# Designing a minibinder around a phenylalanine loop

A phenylalanine, first of an adjacent pair on a loop, marks the binding site on our target, a bacterial nuclear transport factor 2 family protein. Every structure and outcome here is a computed prediction, with no binding experiment behind it.

The target: MSNKEVAKKYIEFFCSGEIEKLSVLLSPDLFFSGTFFIFHSAKEYLDNLRKNPPEKCNHKIISITENEDSIAIFYEYQKPEKTLPVAQLFKIKNQKIQEVLLVFDGRVLT

The starting 66-residue binder: MSVSNLSYEEARKIVEEVFDYEKESGGTPESDETKEELIEIARRLAKTYGKLTVEEFAKMLLRLLI

Structure prediction before any mutation:
Amino acid sequence: MSNKEVAKKYIEFFCSGEIEKLSVLLSPDLFFSGTFFIFHSAKEYLDNLRKNPPEKCNHKIISITENEDSIAIFYEYQKPEKTLPVAQLFKIKNQKIQEVLLVFDGRVLT
Amino acid sequence: MSVSNLSYEEARKIVEEVFDYEKESGGTPESDETKEELIEIARRLAKTYGKLTVEEFAKMLLRLLI
Repeated sequence: MSNKEVAKKYIEFFCSGEIEKLSVLLSPDLFFSGTFFIFHSAKEYLDNLRKNPPEKCNHKIISITENEDSIAIFYEYQKPEKTLPVAQLFKIKNQKIQEVLLVFDGRVLT
Repeated sequence: MSVSNLSYEEARKIVEEVFDYEKESGGTPESDETKEELIEIARRLAKTYGKLTVEEFAKMLLRLLI
């Protein structure tokens, strides 16, 4: 499975609420850098997700760009009240996600 | 109760609960300003999601952070 497909599966499993399938994609040493919160391991990130699992929602990939080091995916996180544009940057090695940067524009939400 | 027209203090209480949830699993705020920024965003989001209960709105905010 390519690094691009691993990143796409991360988004798919997050949006479908399939947390245990998502967990298979994560390195134990995951560094998650969110817009508001940082998680320093897959355990921290997954413990958080399991407490308040994401509701099932649709998503729409807008763009995927990759270079030797990383994959950037711009997508819509489609909630009933409002669609949220999201960007995530992934660093993947050996089919495991090592780093995630999550960016979304809080001004668009207003 | 629904969340339309949250006051600053109402939004602060919701955001503090969200922060407690995130920190329980080991999450750390990105900066010292993160709480105040999220309070202002929550007040604006409440206008869009005004039909949600306070509990539903808090759960929605938790999911936006990760």

That phenylalanine is target Phe36, beside Phe37. Each step makes swaps in the template, the best design so far. Swapped residues are always the binder's, and the partners they touch are the target's.

## 1. Thr34Phe, Glu37Tyr, Thr48Phe

In helix 2, Thr34 rests against target Phe36, Glu37 grazes it, and Thr48 meets Lys82. How would three aromatics here affect the bound state?

The modelled complex is destabilised. No reliable pose emerges, so crowding near Phe36 is only a guess.

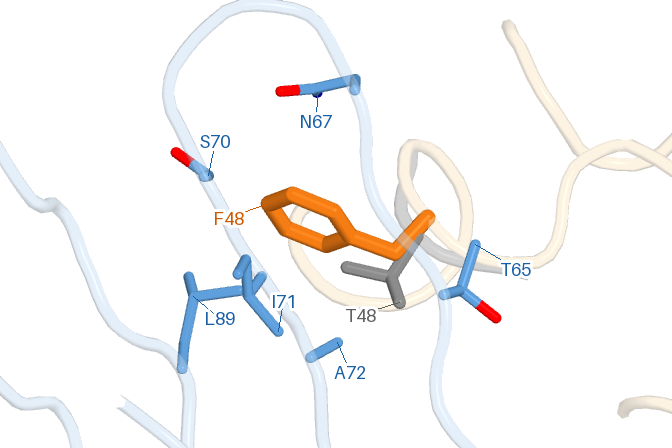
Thr48Phe (old side chain gray, new orange) with target Thr65, Ile71 and Leu89 (blue), the old binder overlaid on the new pose. Only one of the repeated predictions is pictured each time, with dashes for its possible hydrogen bonds; the text goes by what most predictions agree on, which may be fewer bonds.

## 2. Ile41Val, Arg44Pro, Leu64Val

Ile41 touches target Phe36 and Leu109, Arg44 touches Thr110, and Leu64 brushes Leu84, Leu102 and Phe104. Would these swaps change binding?

Yes, predicted binding is far weaker, with no dependable placement. Proline may disrupt helix 2.

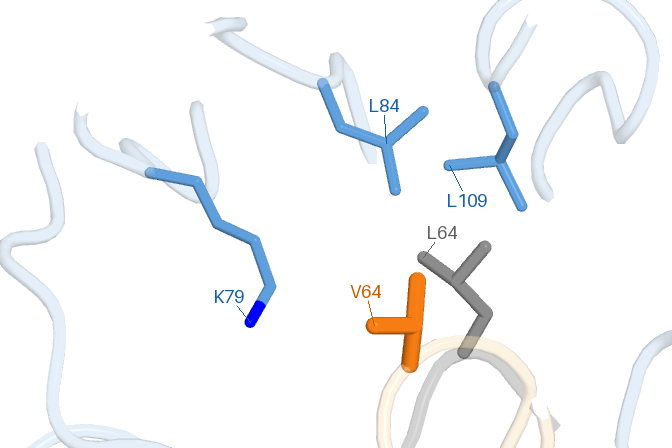
Leu64Val with target Lys79, Leu84 and Leu109.

## 3. Phe19Leu, Arg63Val

Phe19 in helix 1 leans on target Phe37, while Arg63 in helix 3 meets Pro54 and Glu55 near like-charged Lys79. Should you worry about replacing them?

Yes, binding is predicted to worsen. The pose is too uncertain to show why.

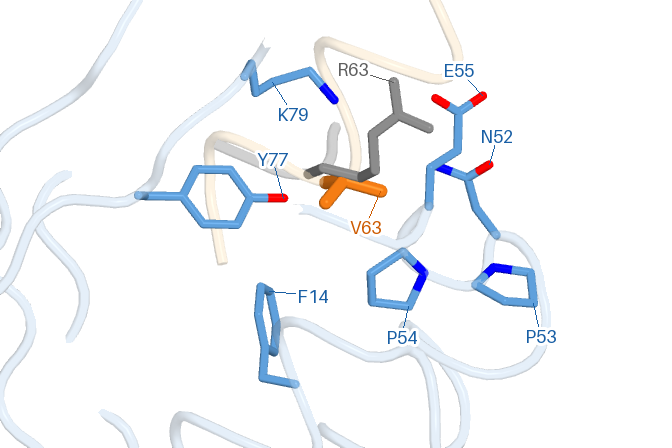
Arg63Val with target Pro54, Glu55 and Lys79.

## 4. Thr48Tyr, Lys59Asn

Thr48 touches target Lys82, and the backbone of Lys59 in helix 3 hydrogen-bonds to Asn52. Does this pair improve or worsen binding?

It worsens predicted binding, leaving no trustworthy contacts to implicate either swap.

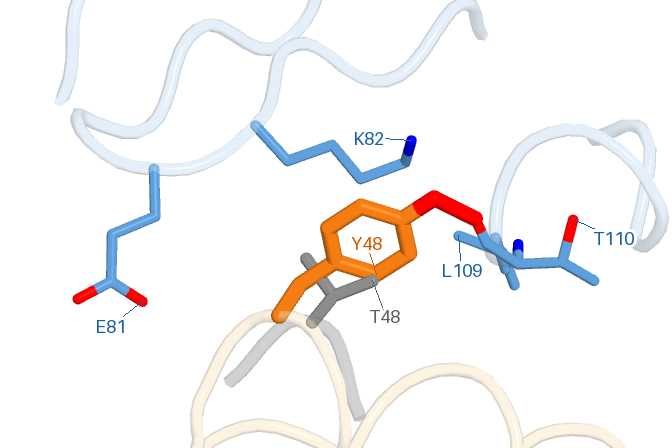
Thr48Tyr with target Glu81, Lys82 and Thr110.

## 5. Glu22Phe, Thr48Tyr

Glu22 in helix 1 touches target Phe37 and hydrogen-bonds to Asn48, while Thr48 meets Lys82. Would two rings bind better or worse?

Worse, the prediction says, and the pose is unresolved. Phenylalanine cannot make that side-chain bond, though Thr48Tyr may also contribute.

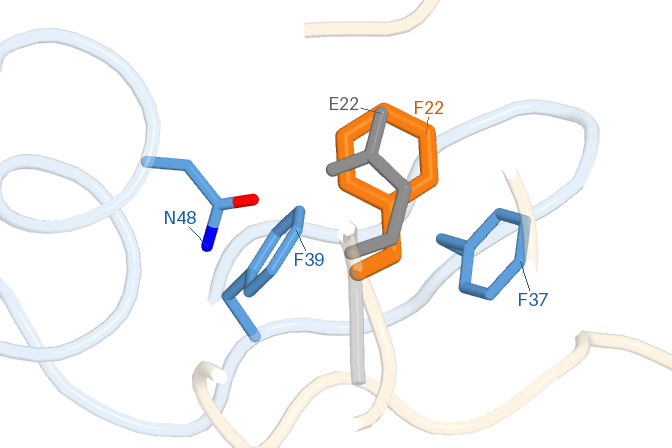
Glu22Phe with target Phe37, Phe39 and Asn48.

## 6. Glu22Lys, Glu30Arg

Glu22 contacts target Phe37 and Asn48, and loop residue Glu30 lies against Phe36, backbone bonded to backbone. What is the effect of reversing both charges?

Positive: the predicted gain is large, and this becomes the template. Both residues keep those contacts, and Arg30 adds hydrogen bonds to target Ser33 and the Gly34 backbone. Arginine's reach plausibly secures the loop, but neither swap is tested alone.

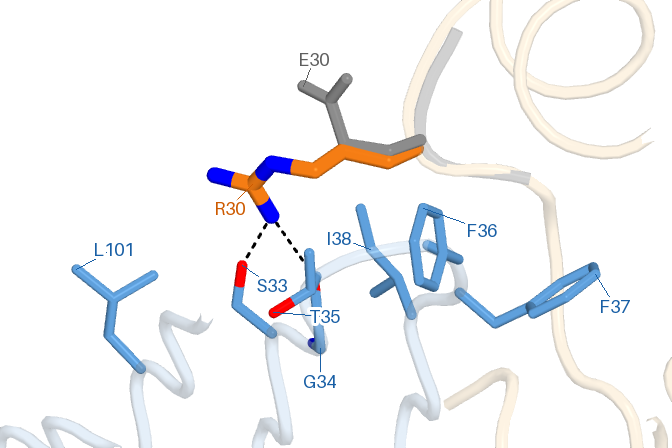
Glu30Arg with target Ser33, Gly34 and Phe36.

## 7. Tyr21Phe, Arg44Leu, Leu62Phe

One on each helix, Tyr21, Arg44 and Leu62 touch target Lys51, Thr110 and Asn52 respectively. What do greasier side chains do to the bound state?

They are predicted to destabilise it. Phe62 additionally reaches Asn48 and Lys51, but Leu44 only skims Leu109. Binder Glu24 loses its salt bridge to Lys51, which may outweigh the new packing.

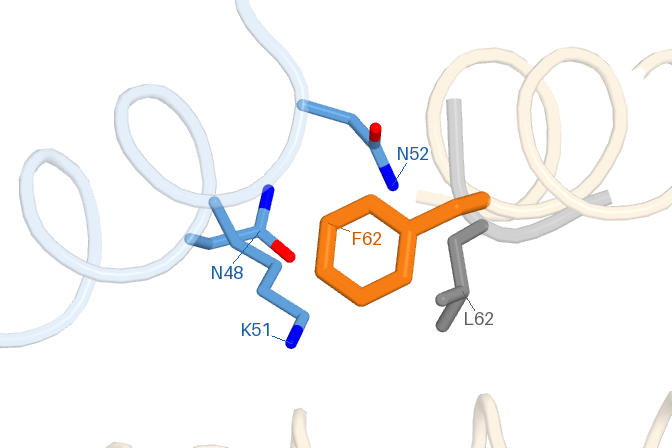
Leu62Phe with target Asn48, Lys51 and Asn52.

## 8. Met1Gln, Phe19Ile, Leu64Ile

Met1 has no lasting partner, Phe19 touches target Phe37, and Leu64 now rests against Leu109. Would this trio bind any differently?

Yes, far more strongly by prediction, making it the new template. Both isoleucines keep the same partners, and binder Arg44 gains contact with target Arg107 despite their like charges. These contacts do not readily explain the gain.

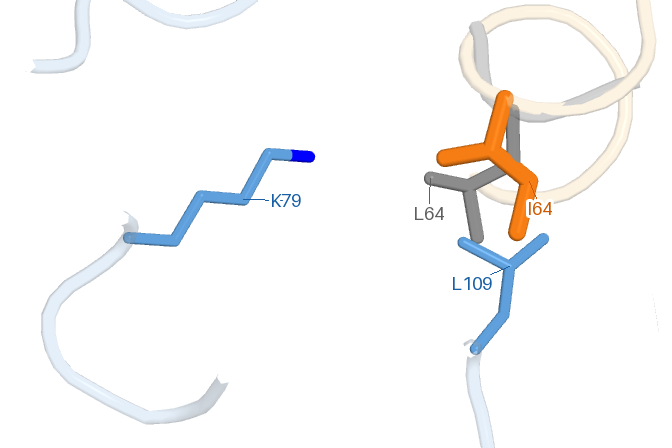
Leu64Ile with target Lys79 and Leu109.

## 9. Lys22Met, Ile66Gln

Lys22 hydrogen-bonds to target Asn48. Terminal Ile66 now nestles among Phe32, Phe39 and Phe104, its backbone bonded to Thr35, Phe36 and Phe37. Are these swaps cause for concern?

Yes, binding is expected to weaken. Met22 loses the Asn48 bond, and Gln66 leaves the aromatic pocket for Asn48, Leu49 and Asn52. Either loss could matter.

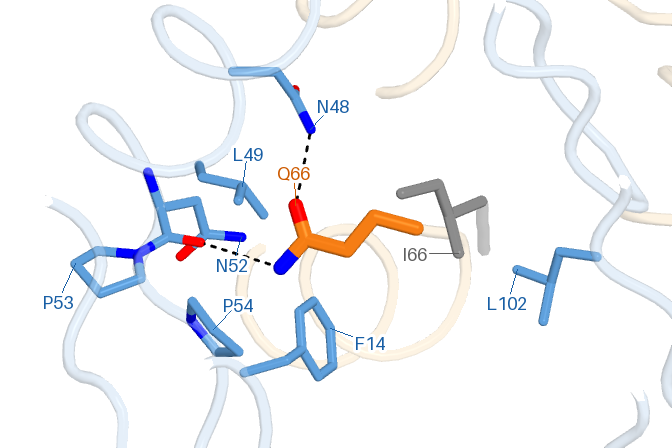
Ile66Gln with target Asn48, Leu49 and Asn52.

## 10. Arg30Val, Leu38Phe, Ile66Ser

Arg30 bonds to target Ser33 and Gly34, Leu38 in helix 2 touches Phe36 and Phe37, and Ile66 fills the pocket. Do these swaps help or harm?

They greatly harm predicted binding. Val30 loses both those bonds, Phe38 loses Phe37, and Ser66 keeps backbone bonds to Thr35 and Phe36 but no packing. Serine is probably too small and polar for the pocket.

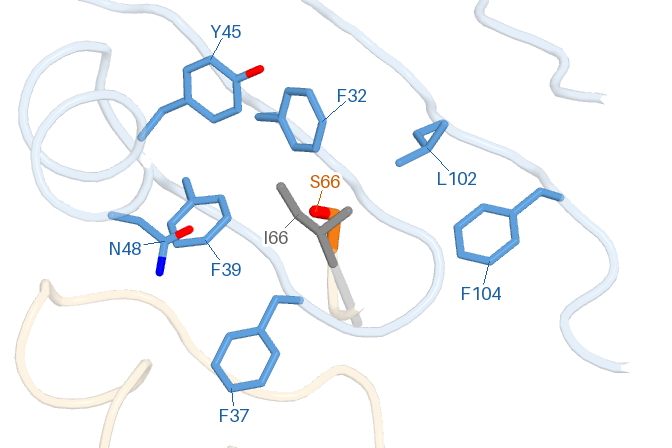
Ile66Ser with target Phe32, Phe39 and Phe104.

## 11. Tyr21Ile, Leu38Pro, Arg44Asn

Tyr21 meets target Lys51, Leu38 the phenylalanine pair, and Arg44 both Arg107 and Thr110. Is binding better or worse afterwards?

Far worse, as computed, with no settled pose. Proline may distort helix 2 where it faces Phe36.

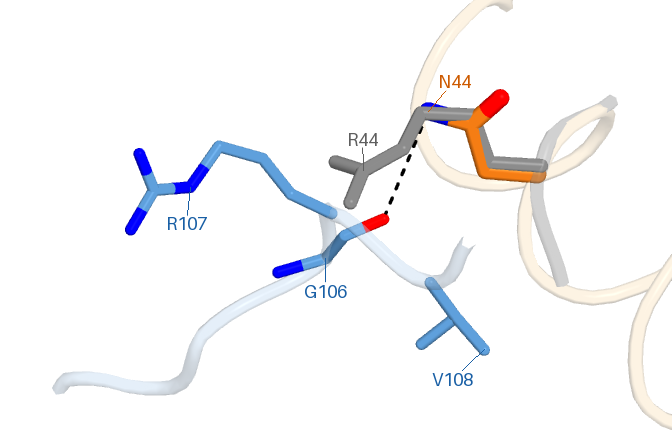
Arg44Asn with target Gly106, Arg107 and Val108, the old binder overlaid on the new pose.

## 12. Tyr21Glu, Arg30Leu, Ile66Thr

Tyr21 touches target Lys51, Arg30 holds Ser33 and Gly34, and Ile66 occupies the pocket. What is the effect, in brief?

Strongly negative, by prediction. The placement is unreliable, but leucine lacks arginine's hydrogen-bonding side chain and threonine offers less nonpolar surface, both plausible costs.

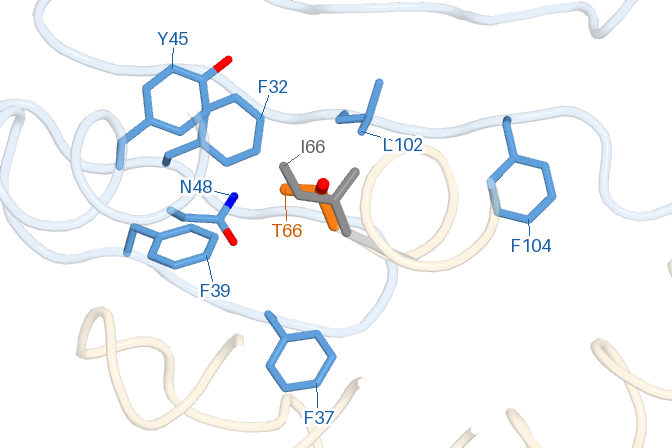
Ile66Thr with target Phe32, Phe39 and Phe104.

## 13. Tyr21Lys, Glu24Asp, Gly27Asp

Tyr21 lies against target Lys51, Glu24 grazes it, and loop residue Gly27 skims Ile38, Phe39 and Glu44. How does the bound state respond?

The modelled complex is greatly destabilised. Lys21 and Asp24 find no lasting partner, while Asp27 touches Phe39 near Glu44. Lost packing and repulsion between the acids may both contribute.

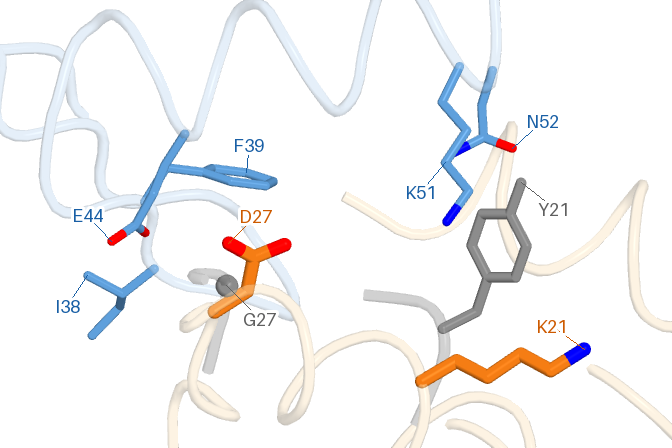
Gly27Asp and Tyr21Lys with target Phe39, Glu44 and Lys51.

## 14. Ser25Val, Arg44Lys

Ser25 in helix 1 touches target Asp47 and Asn48, and Arg44 touches Arg107 and Thr110. Would binding differ from the template's?

No, predicted binding is about the same, and the template stays. Val25 also reaches Lys51, while Lys44 loses steady contact. Perhaps both changes are minor, or they cancel.

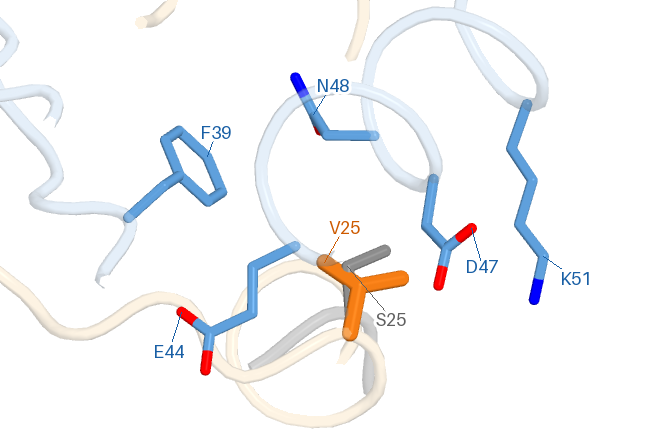
Ser25Val with target Asp47, Asn48 and Lys51.

## 15. Lys22Tyr, Tyr49His, Arg63His

Lys22 bonds to target Asn48, loop residue Tyr49 brushes Leu109, and Arg63 forms a salt bridge with Glu55. Should these swaps worry you?

Yes, computed binding worsens. Tyr22 touches Phe37, Phe39 and Asn48 without the hydrogen bond, His49 disengages, and His63 shifts to Asn52. The lost polar interactions are likely culprits.

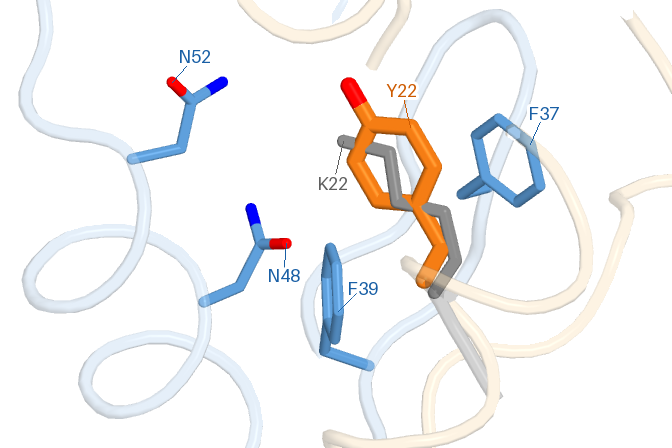
Lys22Tyr with target Phe37, Phe39 and Asn48.

## 16. Glu33Val, Ile66Gln

Glu33 in helix 2 has no regular partner, while Ile66 sits in the aromatic pocket. Does this pair improve or worsen binding?

It sharply worsens predicted binding. Val33 reaches target Phe36, but binder Thr34 loses it, and Gln66 trades the pocket's rings for Phe14. Glutamine again seems ill suited, though it is never tested alone.

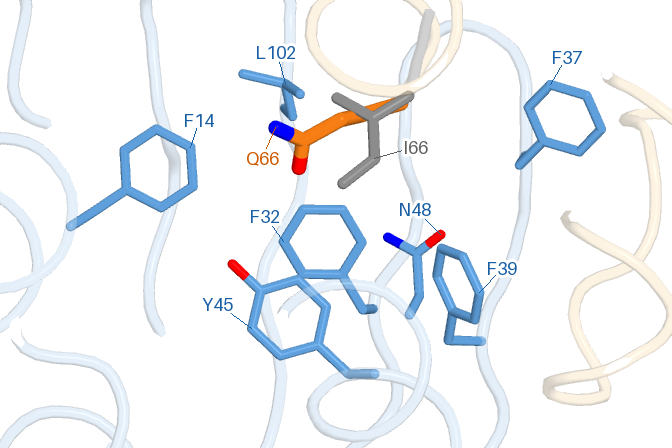
Ile66Gln with target Phe14, Phe32 and Phe39.

## What this target wants

The best design comes from step 8, carries Met1Gln, Phe19Ile, Glu22Lys, Glu30Arg and Leu64Ile, and is predicted to bind far better than the start.

Its sequence: QSVSNLSYEEARKIVEEVIDYKKESGGTPRSDETKEELIEIARRLAKTYGKLTVEEFAKMLLRILI

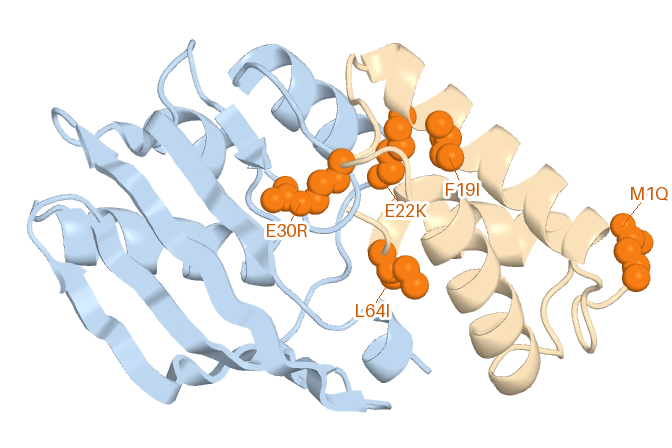
The final complex, target pale blue and binder pale orange, with side chains that differ from the start as orange spheres.

The predictions favor surrounding target Phe36 and Phe37 with aliphatic side chains, here binder Ile19, Leu38, Ile41 and Leu65, with Ile64 against target Leu109. They also favor a hydrophobic terminus: Ile66 fills the aromatic pocket while its backbone bonds to the target loop.

Around that core, they favor long polar side chains on the binder: Arg30 for target Ser33 and Gly34, Lys22 for Asn48, and Arg63 for Glu55. Binder Tyr21 appears worth keeping against Lys51, whereas positions 25 and 44 tolerate valine and lysine together.

The predictions disfavor polar residues at binder position 66, prolines in helix 2, aromatics at 22 or 48, and an acid near target Glu44. Because every step combines swaps, each of these preferences remains an inference.